# Fitting a helical minibinder to 5-hydroxyisourate hydrolase

A surface built from strands and loops poses a mixed chemical problem. Its greasy side chains favor burial, but its backbone groups and hydroxyls need new hydrogen-bond partners once a binder pushes the water away. This site on 5-hydroxyisourate hydrolase, from the Terrabacteria group, has both, with leucines, prolines and tyrosines set among serines and threonines.

Target sequence: MTISTHVLDSTTGRPAAGVGVKLEAGGAVVAAQTDGDGRIAALPTPGEGVYRLVFDLDGRSGFYPEVVITFRVSDPAAHYHVPLLLSPFAYSTYRGS

Starting minibinder, 63 residues: SPDFDKWSDEEFREAARKLLRELRRDTGGGMSLAQAENIFAMFAGVPREQRPNFLRALARLLQ

Backbone model:
């Protein structure tokens, strides 16, 4: 099925548009950018395994030039929403809906 | 829009707790209690003038 993300900046209260994101799995890489609402709606999950979302935050976070979220896809037919809440010196992620 | 200049510290904390409870319900178990507590700690650590924007970011996560 697919992976989605949503990048929110807690300092501005706004989504982070134009963030480069790479999805890495099994040596393959898919690249996209967050839209005007800070979202990527669909990245592919062709099979089960370990996936990495690599967020390029250089130029928007002084402390975090990059954030990598590694997670397991056990059911490739499911949808995996993986948001990023960004603060200057902390971030949070979780499996959303 | 709420008049945040008049909010007490407890009103800010309760609004953040409410949003985090809603996020936890919305995720159906995808956000653990520990993860919600970590986000609350991030919120509690910001200066008062930044709290409205933090709440706005939390609210957008529900959208």
């Amino acid at each position: 099925m697919t992976i989605s993300t949503h990048v929110l900046d807690s300092t501005t209260g706004r989504p982070a548009a134009g963030v480069g994101v790479k999805l890495e799995a099994g040596g393959a890489v898919v690249a996209a950018q967050t839209d005007g609402d800070g979202r990527i709606a669909a990245l592919p999950t062709p099979g089960e395994g370990v996936y990495r979302l690599v967020f390029d935050l250089d130029g928007r976070s002084g402390f975090y030039p990059e954030v990598v979220i590694t997670f397991r896809v056990s059911d490739p037919a499911a949808h995996y929403h993986v948001p990023l809440l960004l603060s200057p010196f902390a971030y949070s992620t979780y499996r959303g809906s | 829009s709420p008049d945040f200049d008049k909010w007490s510290d407890e009103e800010f904390r309760e609004a953040a707790r409410k949003l985090l409870r809603e996020l936890r319900r919305d995720t159906g178990g995808g956000m653990s209690l520990a993860q919600a507590e970590n986000i609350f700690a991030m919120f509690a650590g910001v200066p008062r003038e930044q709290r409205p924007n933090f709440l706005r970011a939390l609210a957008r996560l529900l959208q």

In the starting model, the binder's first helix and the loop after it met the target's tail, Tyr94 to Ser97. Helix 2 lay against target Leu85 and Ala90 to Thr93, while helix 3 covered target Leu8, Pro15, Pro83, Leu85 and the turn from Ser10 to Gly13.

A script chose the mutations, applying each set to the best design so far. All structures and binding changes here were computed, and none was measured.

## 1. Glu37→Arg/Asn38→His/Gln50→Lys

Predicted affinity was higher, and this mutant became the best design so far. In helix 2, Asn38 had made no steady contact, whereas histidine hydrogen-bonded to the backbone of target Tyr91 and rested against Ser92. Binder Ile39 also reached target Leu85. Neither Arg37 nor Lys50 engaged the target, so His38 is the likeliest contributor, though it was not tested alone.

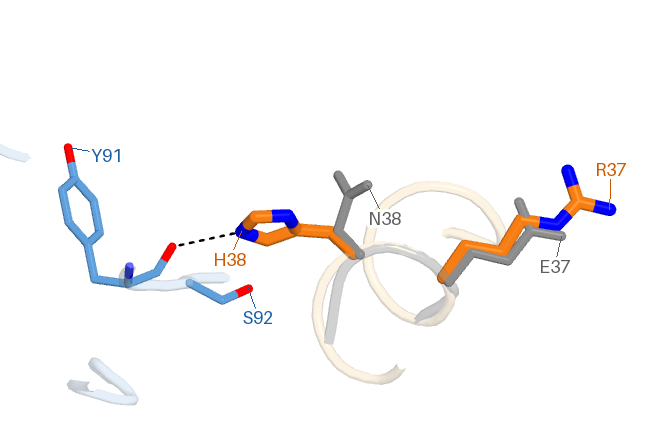
Asn38→His and Glu37→Arg with target Tyr91 and Ser92, showing old side chains in gray, new ones in orange and target residues in blue. The close-ups each come from a single predicted structure, whose polar contacts are dashed; some don't hold up in repeat predictions, and the text doesn't count them.

## 2. Gln35→Lys/Asn53→Ser/Leu61→Phe

This mutant was predicted to bind far worse and was dropped. Gln35 and Asn53 had hydrogen-bonded to the target backbone at Thr93 and Thr11, and Leu61 had touched target Leu8 and Leu85. Replacing both amides may have cost those bonds, but the new complex was too uncertain to tell.

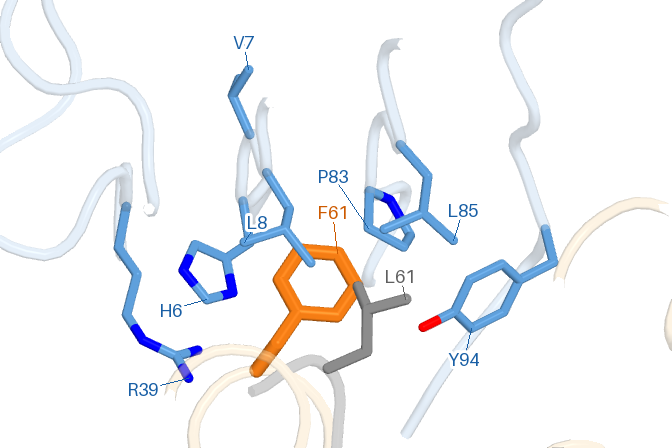
Leu61→Phe with target Leu8, Pro83, Leu85 and Tyr94.

## 3. Met31→Ile/Gln35→Tyr/Arg56→Asn

The set was predicted to be very harmful and was discarded. Met31 and Gln35 had both leaned on target Tyr94, and Arg56 on target Gly13. A branched side chain and a bulky ring might fit poorly around that tyrosine, although the binder could not be placed reliably.

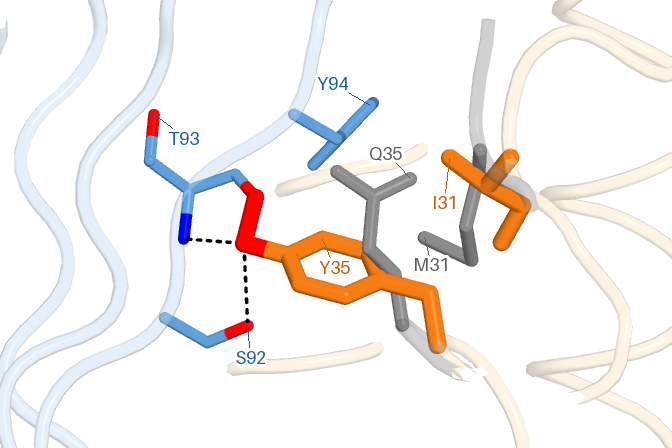
Gln35→Tyr and Met31→Ile with target Ser92, Thr93 and Tyr94.

## 4. His38→Val/Phe54→Tyr/Arg60→Trp

Predicted affinity was much lower, so nothing was kept. Valine lost histidine's bond to target Tyr91. Tyr54 stayed against target Ser10 and Leu85 but lost the backbone bond to Ser10. Trp60 still covered target Leu8 and Pro15 and added Arg14, while giving up a salt bridge to target Asp37. Binder Gly30 also lost its bond to target Arg95, suggesting that extra aromatic surface could not repay the missing polar links.

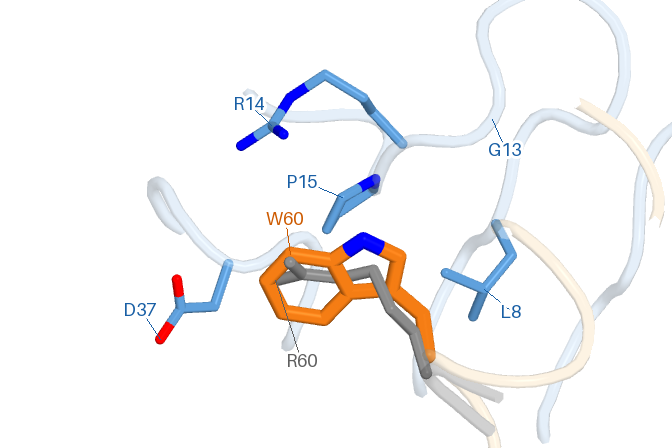
Arg60→Trp with target Leu8, Arg14, Pro15 and Asp37.

## 5. Phe54→Asp/Leu58→Phe/Arg60→Asp

These helix 3 mutations were predicted to bind far worse and were rejected. Phe54 had covered target Leu85, which Leu58 only grazed, and Arg60 had paired with target Asp37. No dependable structure emerged, but carboxylates are costly to bury against leucines, and Asp60 could have repelled arginine's former partner.

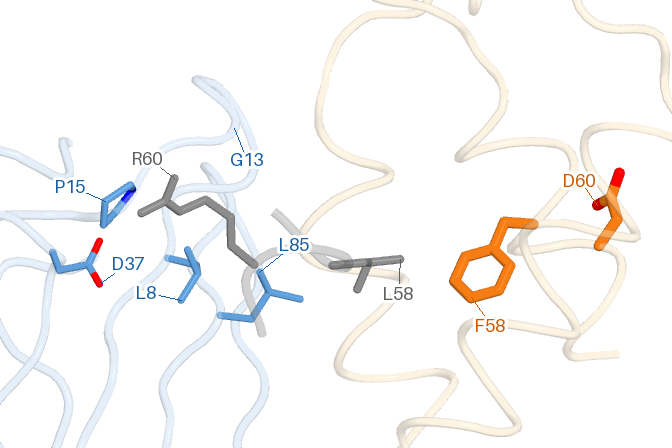
Arg60→Asp and Leu58→Phe laid onto the earlier design's pose, with target Leu8, Asp37 and Leu85.

## 6. Phe54→Tyr/Arg56→Trp/Leu61→Glu/Gln63→Tyr

Predicted affinity fell steeply, and the mutant was set aside. The old residues had contacted target Leu8, Ser10, Gly13 and Leu85, with the Gln63 backbone bonding to target Arg39. The new arrangement was unresolved, though a charged Glu61 facing two leucines is one plausible liability.

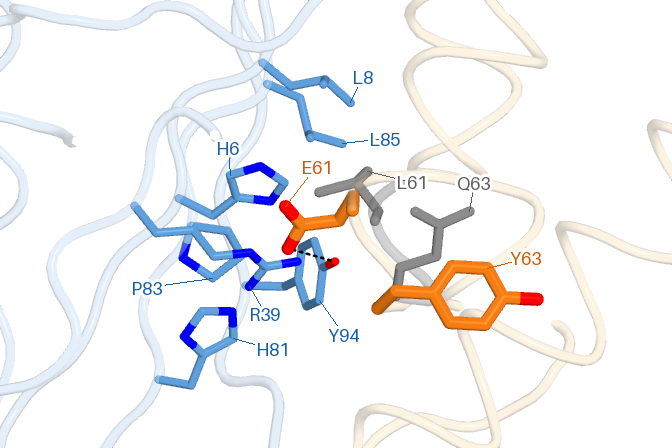
Leu61→Glu and Gln63→Tyr with target Leu8, Arg39, Pro83 and Leu85.

## 7. Leu23→Met/Phe40→Tyr/Ala59→Val

This combination was predicted to be helpful and was carried forward. In helix 1, Leu23 had only brushed target Tyr94, while the longer, flexible methionine settled against it. Binder His38 also gained a hydrogen bond to target Ser92. Positions 40 and 59 had no steady target contact before or after. Better packing around the tyrosine may explain the gain, but the three mutations were not separated.

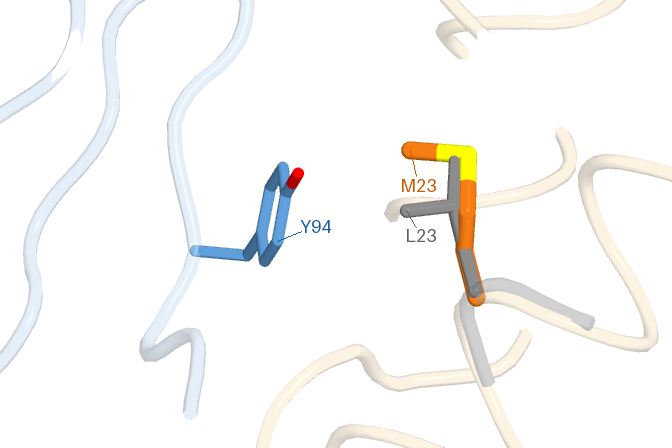
Leu23→Met with target Tyr94.

## 8. Met31→Ala/Arg60→Gln/Leu61→Met

Binding was predicted to be much worse, and the mutations were dropped. Gln60 bonded to the backbone of target Gly13 but gave up arginine's contact with Leu8 and Pro15. Met61 traded target Pro83 for Tyr94. Ala31 still touched that tyrosine, but binder Ile39 no longer did. Lost nonpolar coverage may have outweighed the new bond.

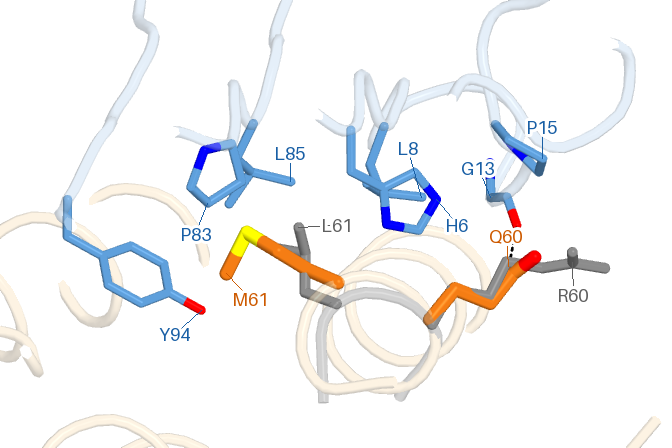
Arg60→Gln and Leu61→Met with target Leu8, Gly13, Pro15, Pro83 and Tyr94.

## 9. Thr27→Val/Met42→Leu/Asn53→Ile/Arg60→Met

With far lower predicted affinity, this mutant was rejected. It altered all three helices, including Thr27 against target Tyr94 and Gly96, and Met42 against target Leu85, Ala90 and Tyr91. Isoleucine's side chain cannot reproduce the bond from Asn53 to target Thr11, but without a trustworthy pose the cause remained open.

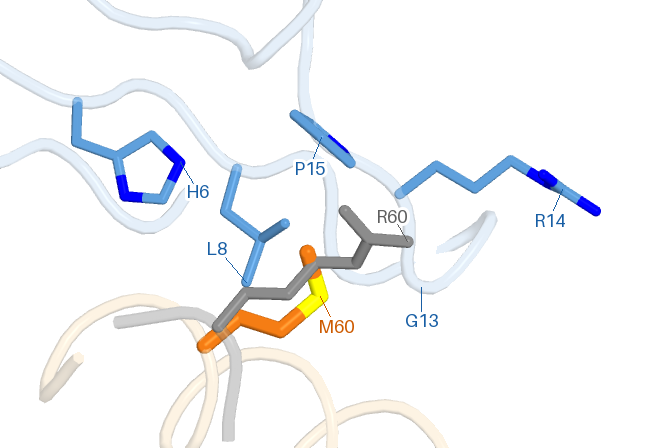
Arg60→Met with target Leu8, Arg14 and Pro15.

## 10. Asn53→Gln/Arg56→Tyr/Leu61→Pro

These mutations were predicted to be strongly harmful and were not kept. Asn53 had fitted the target's Thr11 to Gly13 turn, which Arg56 only skimmed. The model could not settle on a placement. Glutamine may have been too long for the turn, and proline could have distorted helix 3 where Leu61 had met the target.

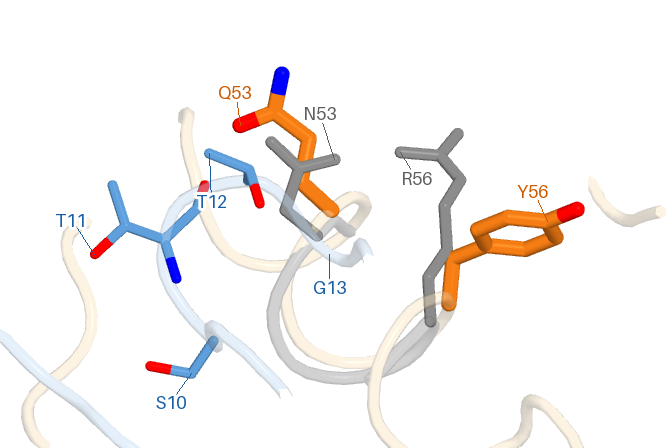
Asn53→Gln and Arg56→Tyr laid onto the earlier design's pose, with target Ser10 to Gly13.

## 11. Met31→Glu/Arg60→Trp/Leu61→Ser

The mutant was predicted to bind much worse and was discarded. Met31 had lain against target Tyr94, and Arg60 and Leu61 across the target's leucines and prolines. The new contacts were uncertain, but glutamate and serine would probably cover such surfaces poorly.

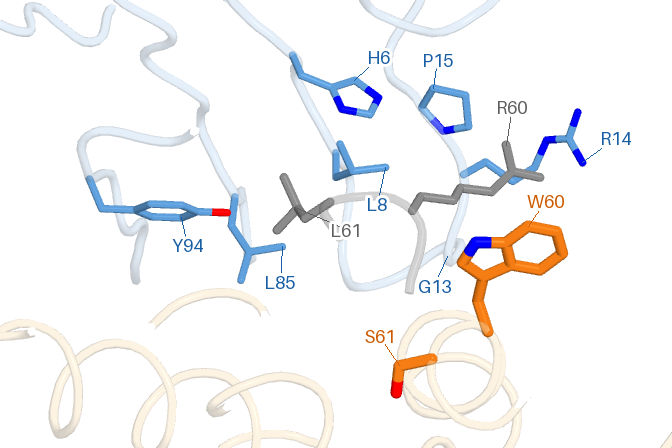
Arg60→Trp and Leu61→Ser laid onto the earlier design's pose, with target Leu8, Pro15 and Leu85.

## 12. Trp7→Phe/Phe12→Leu/Ala44→Met/Val46→Thr

Predicted affinity rose, making this the best design so far. None of these positions steadily touched the target before or after. Elsewhere, binder Lys50 reached target Thr11 and binder Ala57 reached target Leu8, while binder His38 lost its bond to target Ser92. The binder may have repacked internally, but the contacts do not explain the gain.

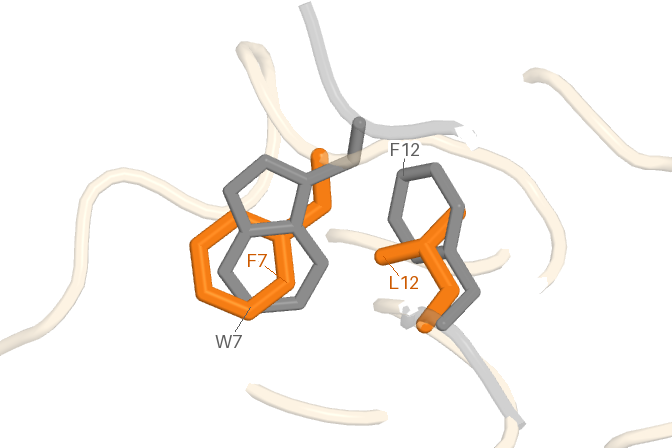
Trp7→Phe and Phe12→Leu, with no target residue near enough to draw.

## 13. Gln35→His/Arg60→Ile/Leu61→Phe

Predicted affinity was lower, and the set was dropped. His35 kept the bond to target Thr93 and added one to Ser92, Ile60 still covered target Leu8 and Pro15, and Phe61 spread as far as target Tyr94. However, binder Asp26 and Thr27 lost contacts with the target's tail. The larger ring may have gained its reach at the expense of helix 1.

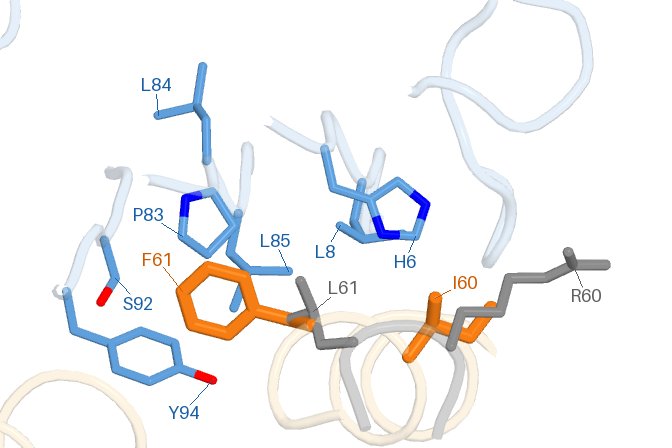
Leu61→Phe and Arg60→Ile with target Leu8, Pro83, Leu85 and Tyr94.

## 14. Ile39→Lys/Lys50→Arg/Phe54→Tyr

This trio was predicted to be very harmful and was rejected. Lys39 kept isoleucine's contacts with target Ser92 and Tyr94 and bonded to Ser92 and the Thr93 backbone, while binder Gln35 lost its own bond there. Arg50 only grazed the target, and Tyr54 preserved phenylalanine's contacts. Lysine may have displaced a good partner while partly burying a charge.

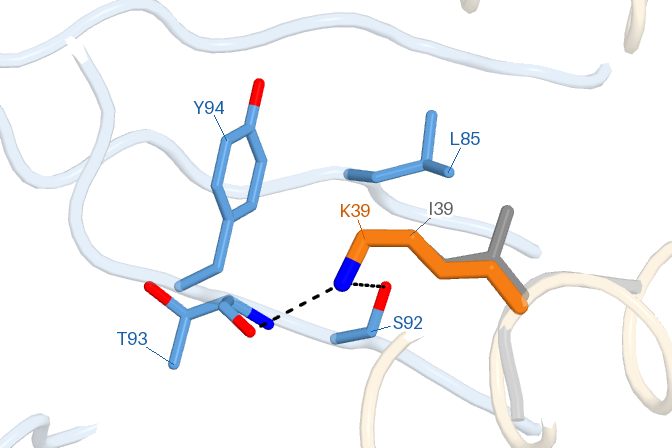
Ile39→Lys with target Leu85, Ser92, Thr93 and Tyr94.

## 15. Lys18→Glu/Thr27→Ser/Arg60→Tyr

The mutations were predicted to be harmless, but with no clear gain they were not adopted. Tyr60 retained target Leu8 and Pro15 and added Arg14. Ser27 lost threonine's contact with target Tyr94 and Gly96, and position 18 stayed out of the interface. These effects may have been small or may have cancelled.

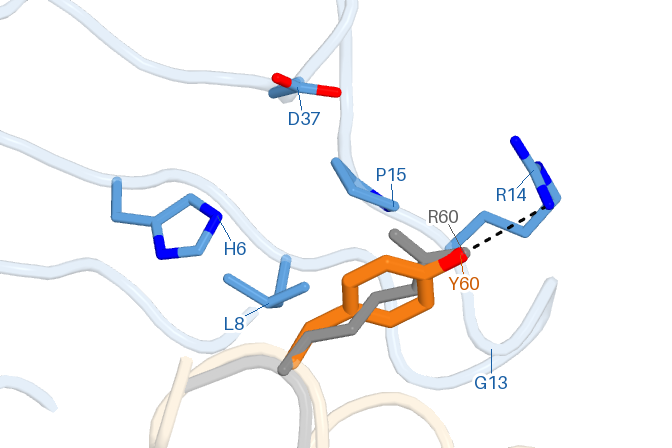
Arg60→Tyr with target Leu8, Arg14 and Pro15.

## 16. Phe54→Gln/Ala57→Trp/Leu61→Tyr

Binding was predicted to be far worse, so the mutant was set aside. The old residues had formed a nonpolar face over target Leu8 and Leu85. No reliable complex resulted, but tryptophan could have crowded alanine's small space while the other two mutations made the face more polar.

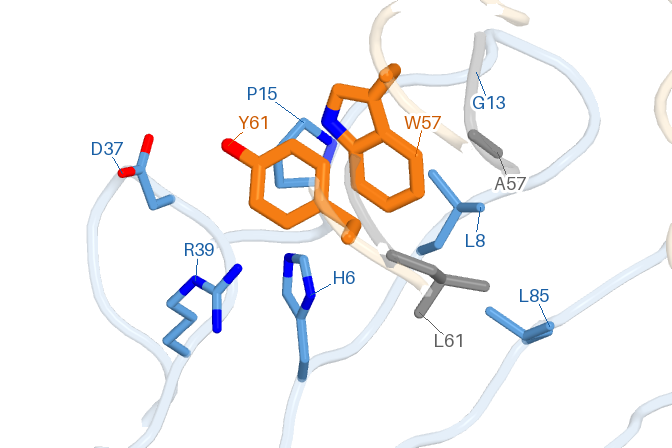
Leu61→Tyr and Ala57→Trp with target Leu8, Pro15 and Leu85.

## 17. Met23→Ile/His38→Tyr/Leu61→Asp

Predicted affinity dropped sharply, and nothing was carried forward. Asp61 hydrogen-bonded to target His6, His81 and Tyr94 but abandoned Leu8, Pro83 and Leu85. Tyr38 lost the bond to target Tyr91. Ile23 still touched target Tyr94, though binder Thr27 and Gln35 did not. The new bonds apparently could not offset these losses.

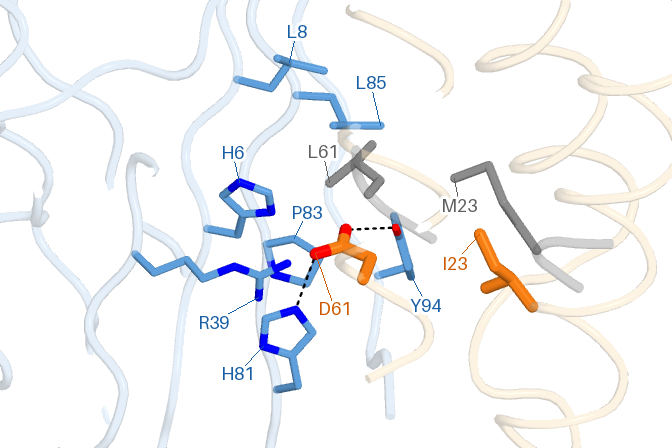
Leu61→Asp and Met23→Ile with target His6, Leu8, His81 and Tyr94.

## The final design and what the target favors

Mutant 12 was the overall best, combining its mutations with those of mutants 1 and 7. It was predicted to bind far better than the start, with a confidently modelled interface.

Final sequence: SPDFDKFSDEELREAARKLLREMRRDTGGGMSLAQARHIYAMFMGTPREKRPNFLRALVRLLQ

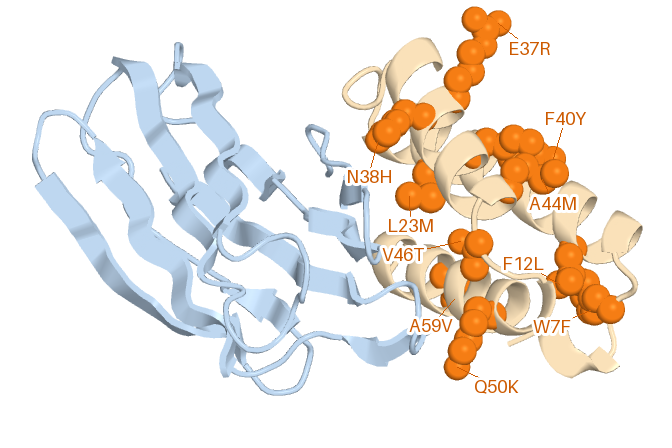
The final complex, with the target in pale blue, the binder in pale orange and side chains that differ from the start as orange spheres.

Because mutations always came in groups, the preferences of single positions are inferences. The predictions favor nonpolar cover for target Leu8, Pro83 and Leu85, supplied by binder Met42, Phe54, Ala57 and Leu61. Every mutant that replaced Phe54 or Leu61 fared worse, even with similar side chains. Binder position 60 seems to need enough bulk to cover target Leu8 and Pro15, as arginine did and tyrosine also managed. Around target Tyr94, the favored arrangement is an uncharged cradle that includes binder Met23, Thr27, Met31 and Ile39.

The predictions also favor polar side chains that reach the target's backbone: binder Gln35 to Thr93, His38 to Tyr91 and Asn53 to Thr11. Main-chain bonds from binder Gly30 and Phe54 support them. They argue against charges at binder positions 31, 39, 54 and 61, proline in helix 3, and extra bulk or hydrogen bonds that come at the cost of existing contacts.